# Fitting a minibinder to the acidic loops of a Corynebacterium acetyltransferase

How does a helical binder grip a surface made mostly of loops and rich in aspartate and glutamate? Carboxylates and exposed backbone groups are well solvated, so a binder that covers them has to make up for the water it displaces. This site, on a putative acetyltransferase from Corynebacterium, posed that problem for a 70-residue minibinder.

Target sequence: MPDSPDLNDPFSPTTARDGSLITFRRPTETDRPFIEQMFREAETFGDADRELPEGFEDDNHRYVGLWTEDQGGIVIQKDGMDIGAAWFRIGTEDEHCSGFISEDVPEVALALAPGHPGAGLGSLLMERAMVLAKTSGAPGISLAVDFGNDRAEHVYERIGYQHRGLAESGDCKVMYYEFDRE

Starting binder: SLTPEEKVLNAAKKYKARAREMSEEEAKRFAREIVEARLENAGIDSPEKEDELTEAFLDYLREEGVLPPQ

Predicted complex (target, then binder):
């Protein structure tokens, strides 16, 4: 019978198509500089010469500054090197990020370091984040995606995220995946 | 409680840097896409409002030197 990874363990290792060992670990507070670096790189699409968007510092505060390790996340590693992260923000009606739906739905942010896109690692990381959110008892998971980021939007649609309109600001799209109930 | 005009300005500010990497024709299509999505989200079907808000987006980019003056 075919073997598969433990679908209820979001941290189980796997092997990439190129044979690299892919491992996962929980972020701690000491990972905040790495998470900030990942967030900044995602906002510039890995191009250090690209101008940061207006409002970046406010977004950095909401997505990274207010993140805590008890909100959860996953660091993805390739051959023992940290190459990306997915992390959760648990918002309230008065304080939340762009992809907020409700206080019981975690919002995920996700980024990979440059040089790793297109190898399926973004989809893998997202799927592991979804397992983590589901096994933590959430009814679903949400995210924000910028206009013009068609590749990421397409990936999320293929996974099964559904569009939920625009953020309150109107400057990005909100997508949501509802987990199955028992 | 932001007005539709304020929301378009917020989007123009957010995407200004990305728009610098676009041709003028690409920026026009991009602005219209954003405005169309916002009007759809608000339940507004008005070609006149779409044109007005798209032009407001582009005017901001012109003021910021991203697009050439009209």
């Amino acid at each position: 019978m075919p073997d598969s990874p433990d679908l209820n363990d979001p941290f189980s290792p796997t092997t990439a198509r190129d044979g690299s060992l892919i491992t996962f670990r929980r972020p701690t507070e000491t990972d905040r500089p790495f998470i900030e670096q990942m967030f900044r790189e995602a906002e510039t699409f890995g191009d250090a010469d690209r101008e940061l968007p207006e409002g970046f510092e406010d977004d950095n505060h909401r997505y990274v500054g207010l993140w805590t390790e008890d909100q959860g996340g996953i660091v993805i590693q390739k051959d023992g090197m940290d190459i990306g992260a997915a992390w959760f923000r648990i918002g309230t009606e008065d304080e939340h990020c762009s992809g907020f739906i409700s206080e019981d739905v975690p919002e995920v942010a996700l980024a990979l370091a440059p040089g790793h896109p297109g190898a399926g690692l973004g989809s893998l990381l997202m799927e592991r984040a979804m397992v983590l959110a589901k096994t933590s008892g959430a009814p679903g998971i949400s995210l924000a995606v910028d206009f013009g980021n068609d590749r990421a939007e397409h990936v999320y649609e293929r996974i099964g995220y559904q569009h939920r309109g625009l953020a309150e600001s109107g400057d990005c799209k909100v997508m949501y995946y509802e987990f199955d109930r028992e | 409680s932001l007005t539709p005009e304020e929301k378009v300005l917020n989007a123009a500010k957010k995407y200004k840097a990305r728009a610098r990497e676009m041709s003028e024709e690409e920026a026009k299509r991009f602005a219209r896409e954003i405005v169309e999505a916002r009007l759809e989200n608000a339940g507004i079907d008005s070609p006149e409002k779409e044109d007005e808000l798209t032009e407001a987006f582009l005017d901001y980019l012109r003021e910021e030197g991203v697009l050439p003056p009209q």

All structures and interface effects described here were computed, not measured. In the starting model, binder helix 1 lay against the target loops carrying Glu51, Asp146 and Asp171, while helix 2 met target Phe147 and Leu166. Every mutation was made in the binder, on the best design so far, called the parent.

## Lys14Ser

Predicted affinity fell sharply with Lys14Ser, in helix 1. The lysine had formed salt bridges with target Asp146 and Asp171, and had also packed against Asp171 and hydrogen-bonded to its backbone. The serine variant could not be placed reliably on the target, probably because a short, neutral side chain cannot link two carboxylates.

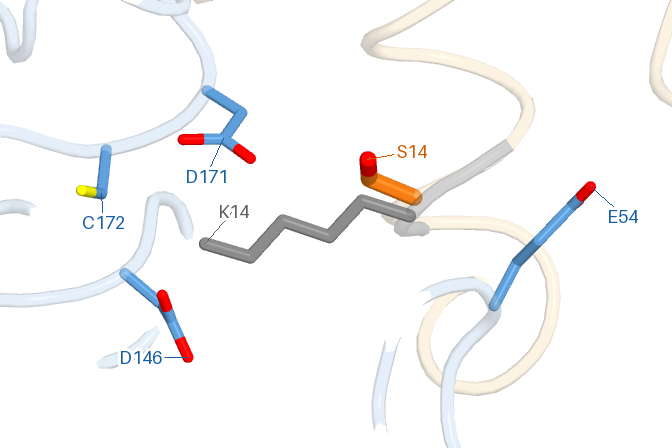
Lys14Ser near target Asp146 and Asp171, with the old side chain in gray, the new one in orange and target residues in blue. The close-ups each come from a single predicted structure, whose polar contacts are dashed; the text counts only contacts that most of the models share.

## Phe30Tyr

Phe30Tyr, in helix 2, was predicted to be harmful. The parent's phenylalanine rested against target Phe147, whereas the variant's binding mode was uncertain. Tyrosine adds only a hydroxyl, so the extra bulk or polarity may have suited this nonpolar contact poorly.

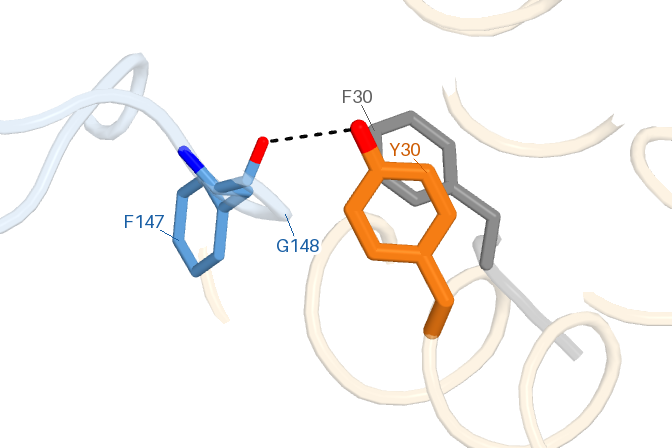
Phe30Tyr beside target Phe147 and Gly148.

## Asn41Leu

The modelled interface deteriorated with Asn41Leu, further along helix 2. Asn41 had packed against target Leu166, which might seem a natural partner for another leucine. No dependable arrangement of the complex emerged, however, and the contacts do not explain the loss.

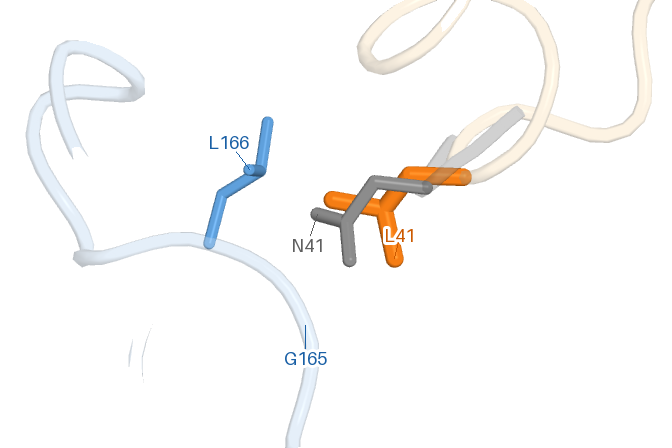
Asn41Leu next to target Gly165 and Leu166.

## Lys14Ala

Lys14Ala was expected to hurt badly. Alanine favors helices, but its methyl group offers nothing to target Asp146 and Asp171, and the variant had no well-defined position on the target. As with serine, losing the lysine's charge and reach was the likely cause.

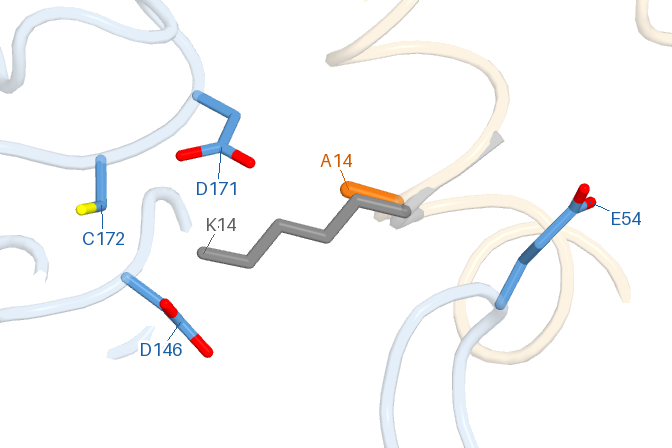
Lys14Ala laid onto the parent's pose, near target Asp146 and Asp171.

## Ile34Val

With Ile34Val, in helix 2, predicted affinity fell. Ile34 had joined binder Phe30 and Ala37 in packing around target Phe147. Valine is one carbon smaller and may have left a gap, although the variant's placement was too uncertain to show one.

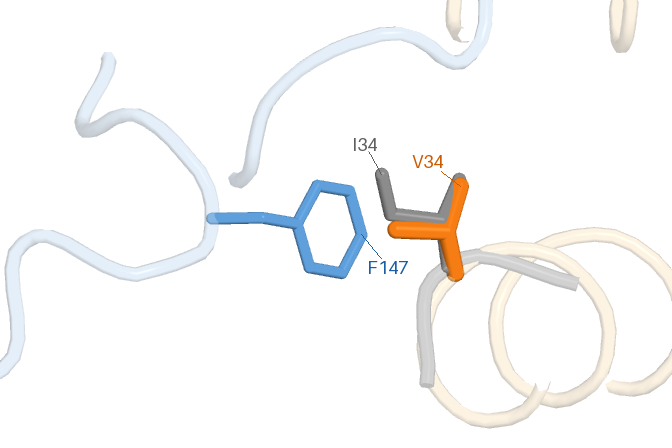
Ile34Val alongside target Phe147.

## Ala17Pro

The modelled interface improved with Ala17Pro, in helix 1. Alanine had touched only target Glu51, while proline reached both Glu51 and Pro53. Elsewhere, binder Lys16 lost its salt bridge to target Glu54. Proline usually strains a helix, but here the extra packing of its ring apparently outweighed the costs. This design became the parent.

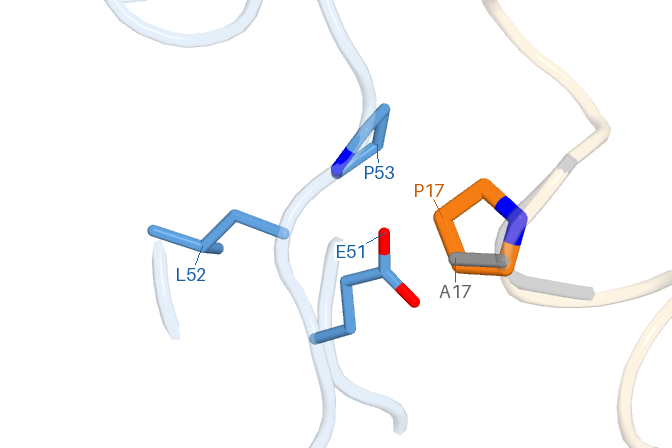
Ala17Pro against target Glu51, Leu52 and Pro53.

## Pro17His

Changing the same position again, with Pro17His, was expected to hurt. Histidine still packed against target Glu51 and Pro53, and binder Lys16 even regained its bridge to target Glu54. The contacts alone therefore do not account for the result, though proline's compact shape may have fitted better. Pro17 stayed.

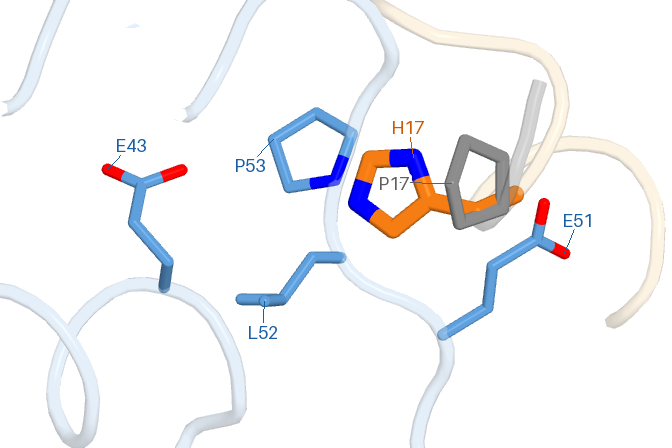
Pro17His with target Glu43, Glu51, Leu52 and Pro53.

## Arg20Pro

Arg20Pro, late in helix 1, brought a steep drop in predicted affinity. Arginine had formed a salt bridge with target Glu51, and the variant found no convincing way to sit on the target. Proline removes both the charge and a backbone hydrogen-bond donor, and either loss could have mattered.

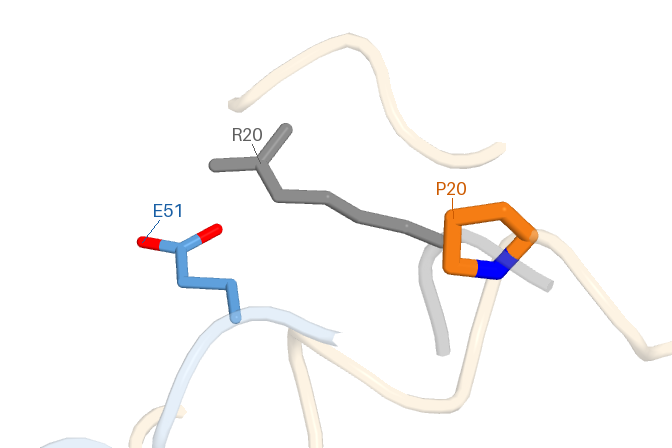
Arg20Pro opposite target Glu51.

## Leu2Lys, Tyr15Arg, Arg20Trp and Asn41Ile

Together, Leu2Lys, Tyr15Arg, Arg20Trp and Asn41Ile were predicted to be very harmful. Leu2, in the N-terminal loop, had made no lasting target contact. Tyr15, in helix 1, had packed against target Asp146, Phe147 and Asp171 and hydrogen-bonded to the backbone of the latter two. Arg20 had paired with target Glu51, and Asn41 had touched target Leu166.

The resulting complex could not be modelled with confidence. With three interface residues replaced at once, no single mutation could be blamed, and none was kept.

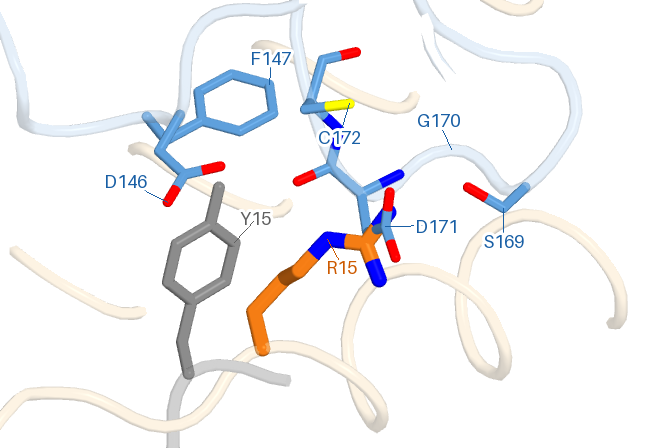
Tyr15Arg laid onto the parent's pose, near target Asp146, Phe147 and Asp171.

## Arg20Tyr

The modelled interface deteriorated severely with Arg20Tyr. Tyrosine cannot replace the salt bridge to target Glu51, and the binder's position was again unresolved. Since a helix accommodates tyrosine far more easily than proline, the missing positive charge was the simplest explanation for both single mutations here.

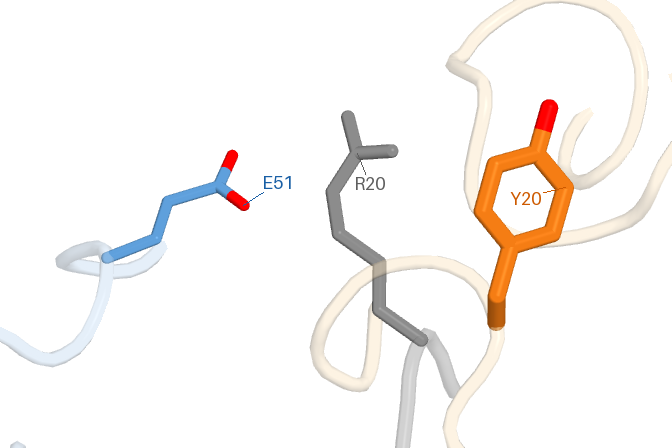
Arg20Tyr superimposed on the parent's pose, beside target Glu51.

## Lys7Thr

Predicted affinity rose substantially with Lys7Thr, early in helix 1. Lysine had only grazed target Glu168, Ser169 and Gly170, whereas threonine settled against Ser169 and Gly170. Binder Arg38 meanwhile stopped packing against Gly170.

A glycine leaves the loop backbone accessible, and a short, branched side chain plausibly fitted there better than a long, mobile one. Thr7 was carried forward with Pro17.

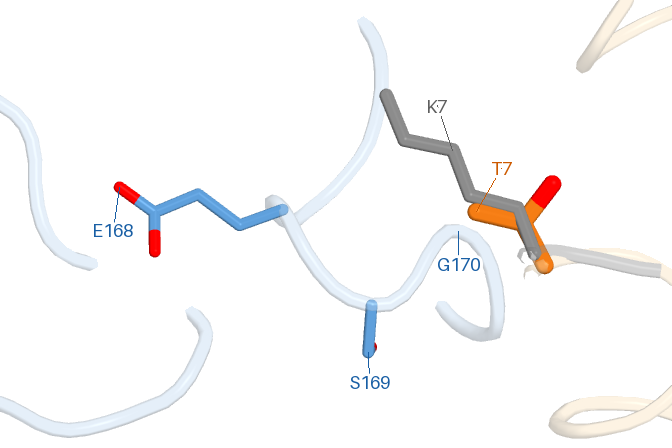
Lys7Thr by target Glu168, Ser169 and Gly170.

## Lys14Asn

On the new parent, Lys14Asn was predicted to be strongly harmful. Asparagine can donate hydrogen bonds but cannot form lysine's salt bridges to target Asp146 and Asp171, and no trustworthy binding geometry was found. Serine, alanine and asparagine all pointed to a need for a long, cationic side chain here.

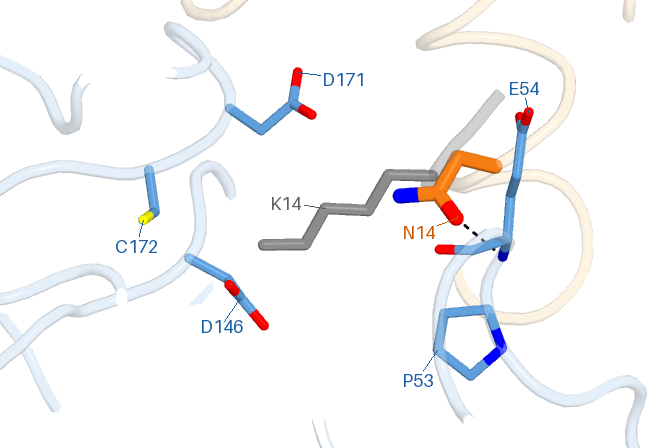
Lys14Asn near target Glu54, Asp146 and Asp171.

## Ala19Met

Ala19Met, in helix 1, left predicted affinity about where it was. Neither residue made a persistent contact with the target, which probably explains why the added bulk mattered so little. The parent kept its alanine.

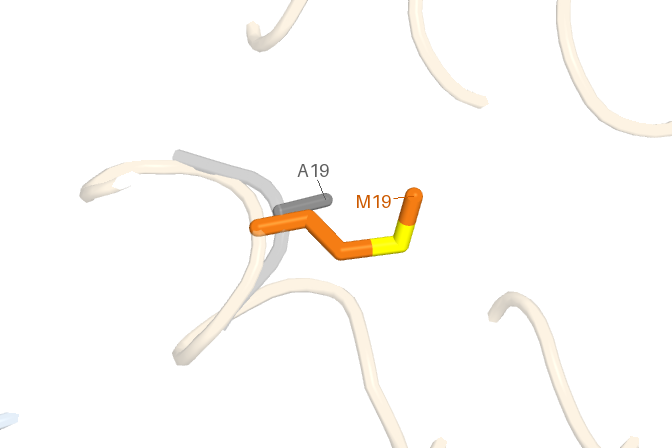
Ala19Met, with no target residue close enough to be drawn.

## Phe30Leu

Phe30Leu lowered predicted affinity, so the parent was retained. Leucine still packed against target Phe147, as phenylalanine had. The unchanged partner leaves the cause open, but a smaller, nonaromatic side chain may have covered the ring less well in this parent.

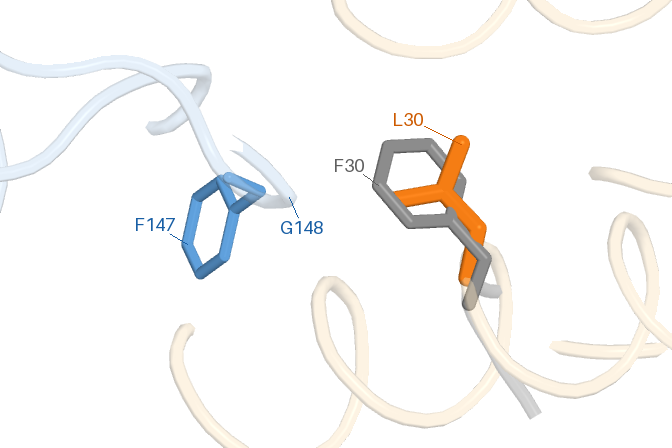
Phe30Leu beside target Phe147 and Gly148.

## Ser1Lys, Ala19Met, Phe30Leu and Arg38Ile

The modelled interface improved when Ser1Lys, Ala19Met, Phe30Leu and Arg38Ile were combined. Positions 1 and 19 had no stable target contact before or after. Leu30 now reached target Gly148 as well as Phe147. In helix 2, Arg38 had packed against target Leu166, while Ile38 only brushed Leu166 and Gly170. Binder Thr7, Ala11 and Glu33 also lost their packing against target Ser169, Asp171 and Phe147, respectively.

These contacts do not readily explain the gain. Alone, Ala19Met had been predicted to be harmless and Phe30Leu harmful, so the benefit may have come from the other two mutations or from the combination. All four were kept.

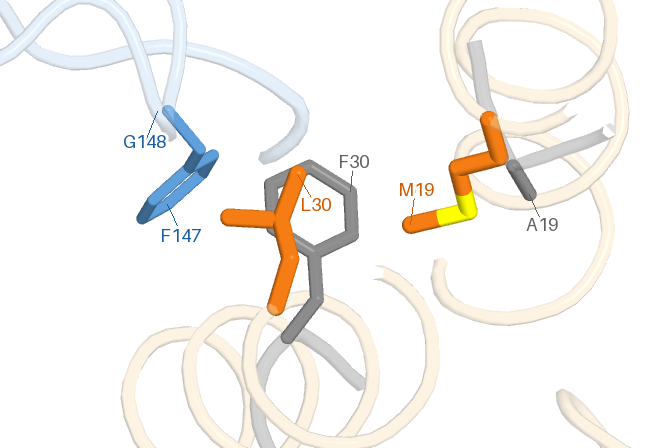
Phe30Leu and Ala19Met, with target Phe147 and Gly148.

## What this target wants from a binder

The best design carried Ser1Lys, Lys7Thr, Ala17Pro, Ala19Met, Phe30Leu and Arg38Ile. Its interface was modelled with confidence, and its predicted affinity was far above that of the start.

Final binder: KLTPEETVLNAAKKYKPRMREMSEEEAKRLAREIVEAILENAGIDSPEKEDELTEAFLDYLREEGVLPPQ

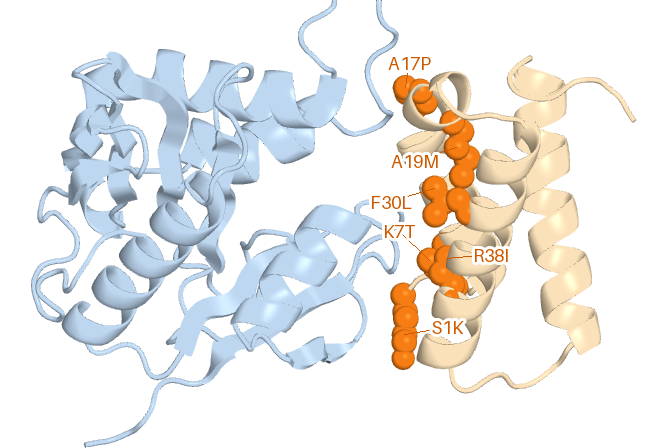
The final complex, with the target in pale blue, the binder in pale orange and side chains that differ from the start as orange spheres.

The predictions favor long, positive side chains where helix 1 meets the target's carboxylates. Binder Lys14 bridged Asp146 and Asp171, Arg20 paired with Glu51, and every replacement of either was predicted to be very costly. In the final model, binder Lys16 also paired with target Glu51, Arg18 bridged target Glu43 and Asp146, and Tyr15 hydrogen-bonded to the target backbone, though none of these three was mutated alone.

Against the target's loops, the predictions favor compact residues at two positions: threonine at 7, on target Gly170, and proline at 17, on target Glu51 and Pro53. On helix 2 they favor nonpolar packing around target Phe147, with isoleucine at 34 and phenylalanine at 30, or leucine there alongside the accompanying mutations. Asparagine was preferred to leucine at 41.

The changes to avoid, according to these models, are removing the charge at 14 or 20, shortening Ile34, and adding a hydroxyl at 30. Nor did an acidic target make every lysine valuable: the one at 7 formed no salt bridge, and replacing it gave the largest predicted gain.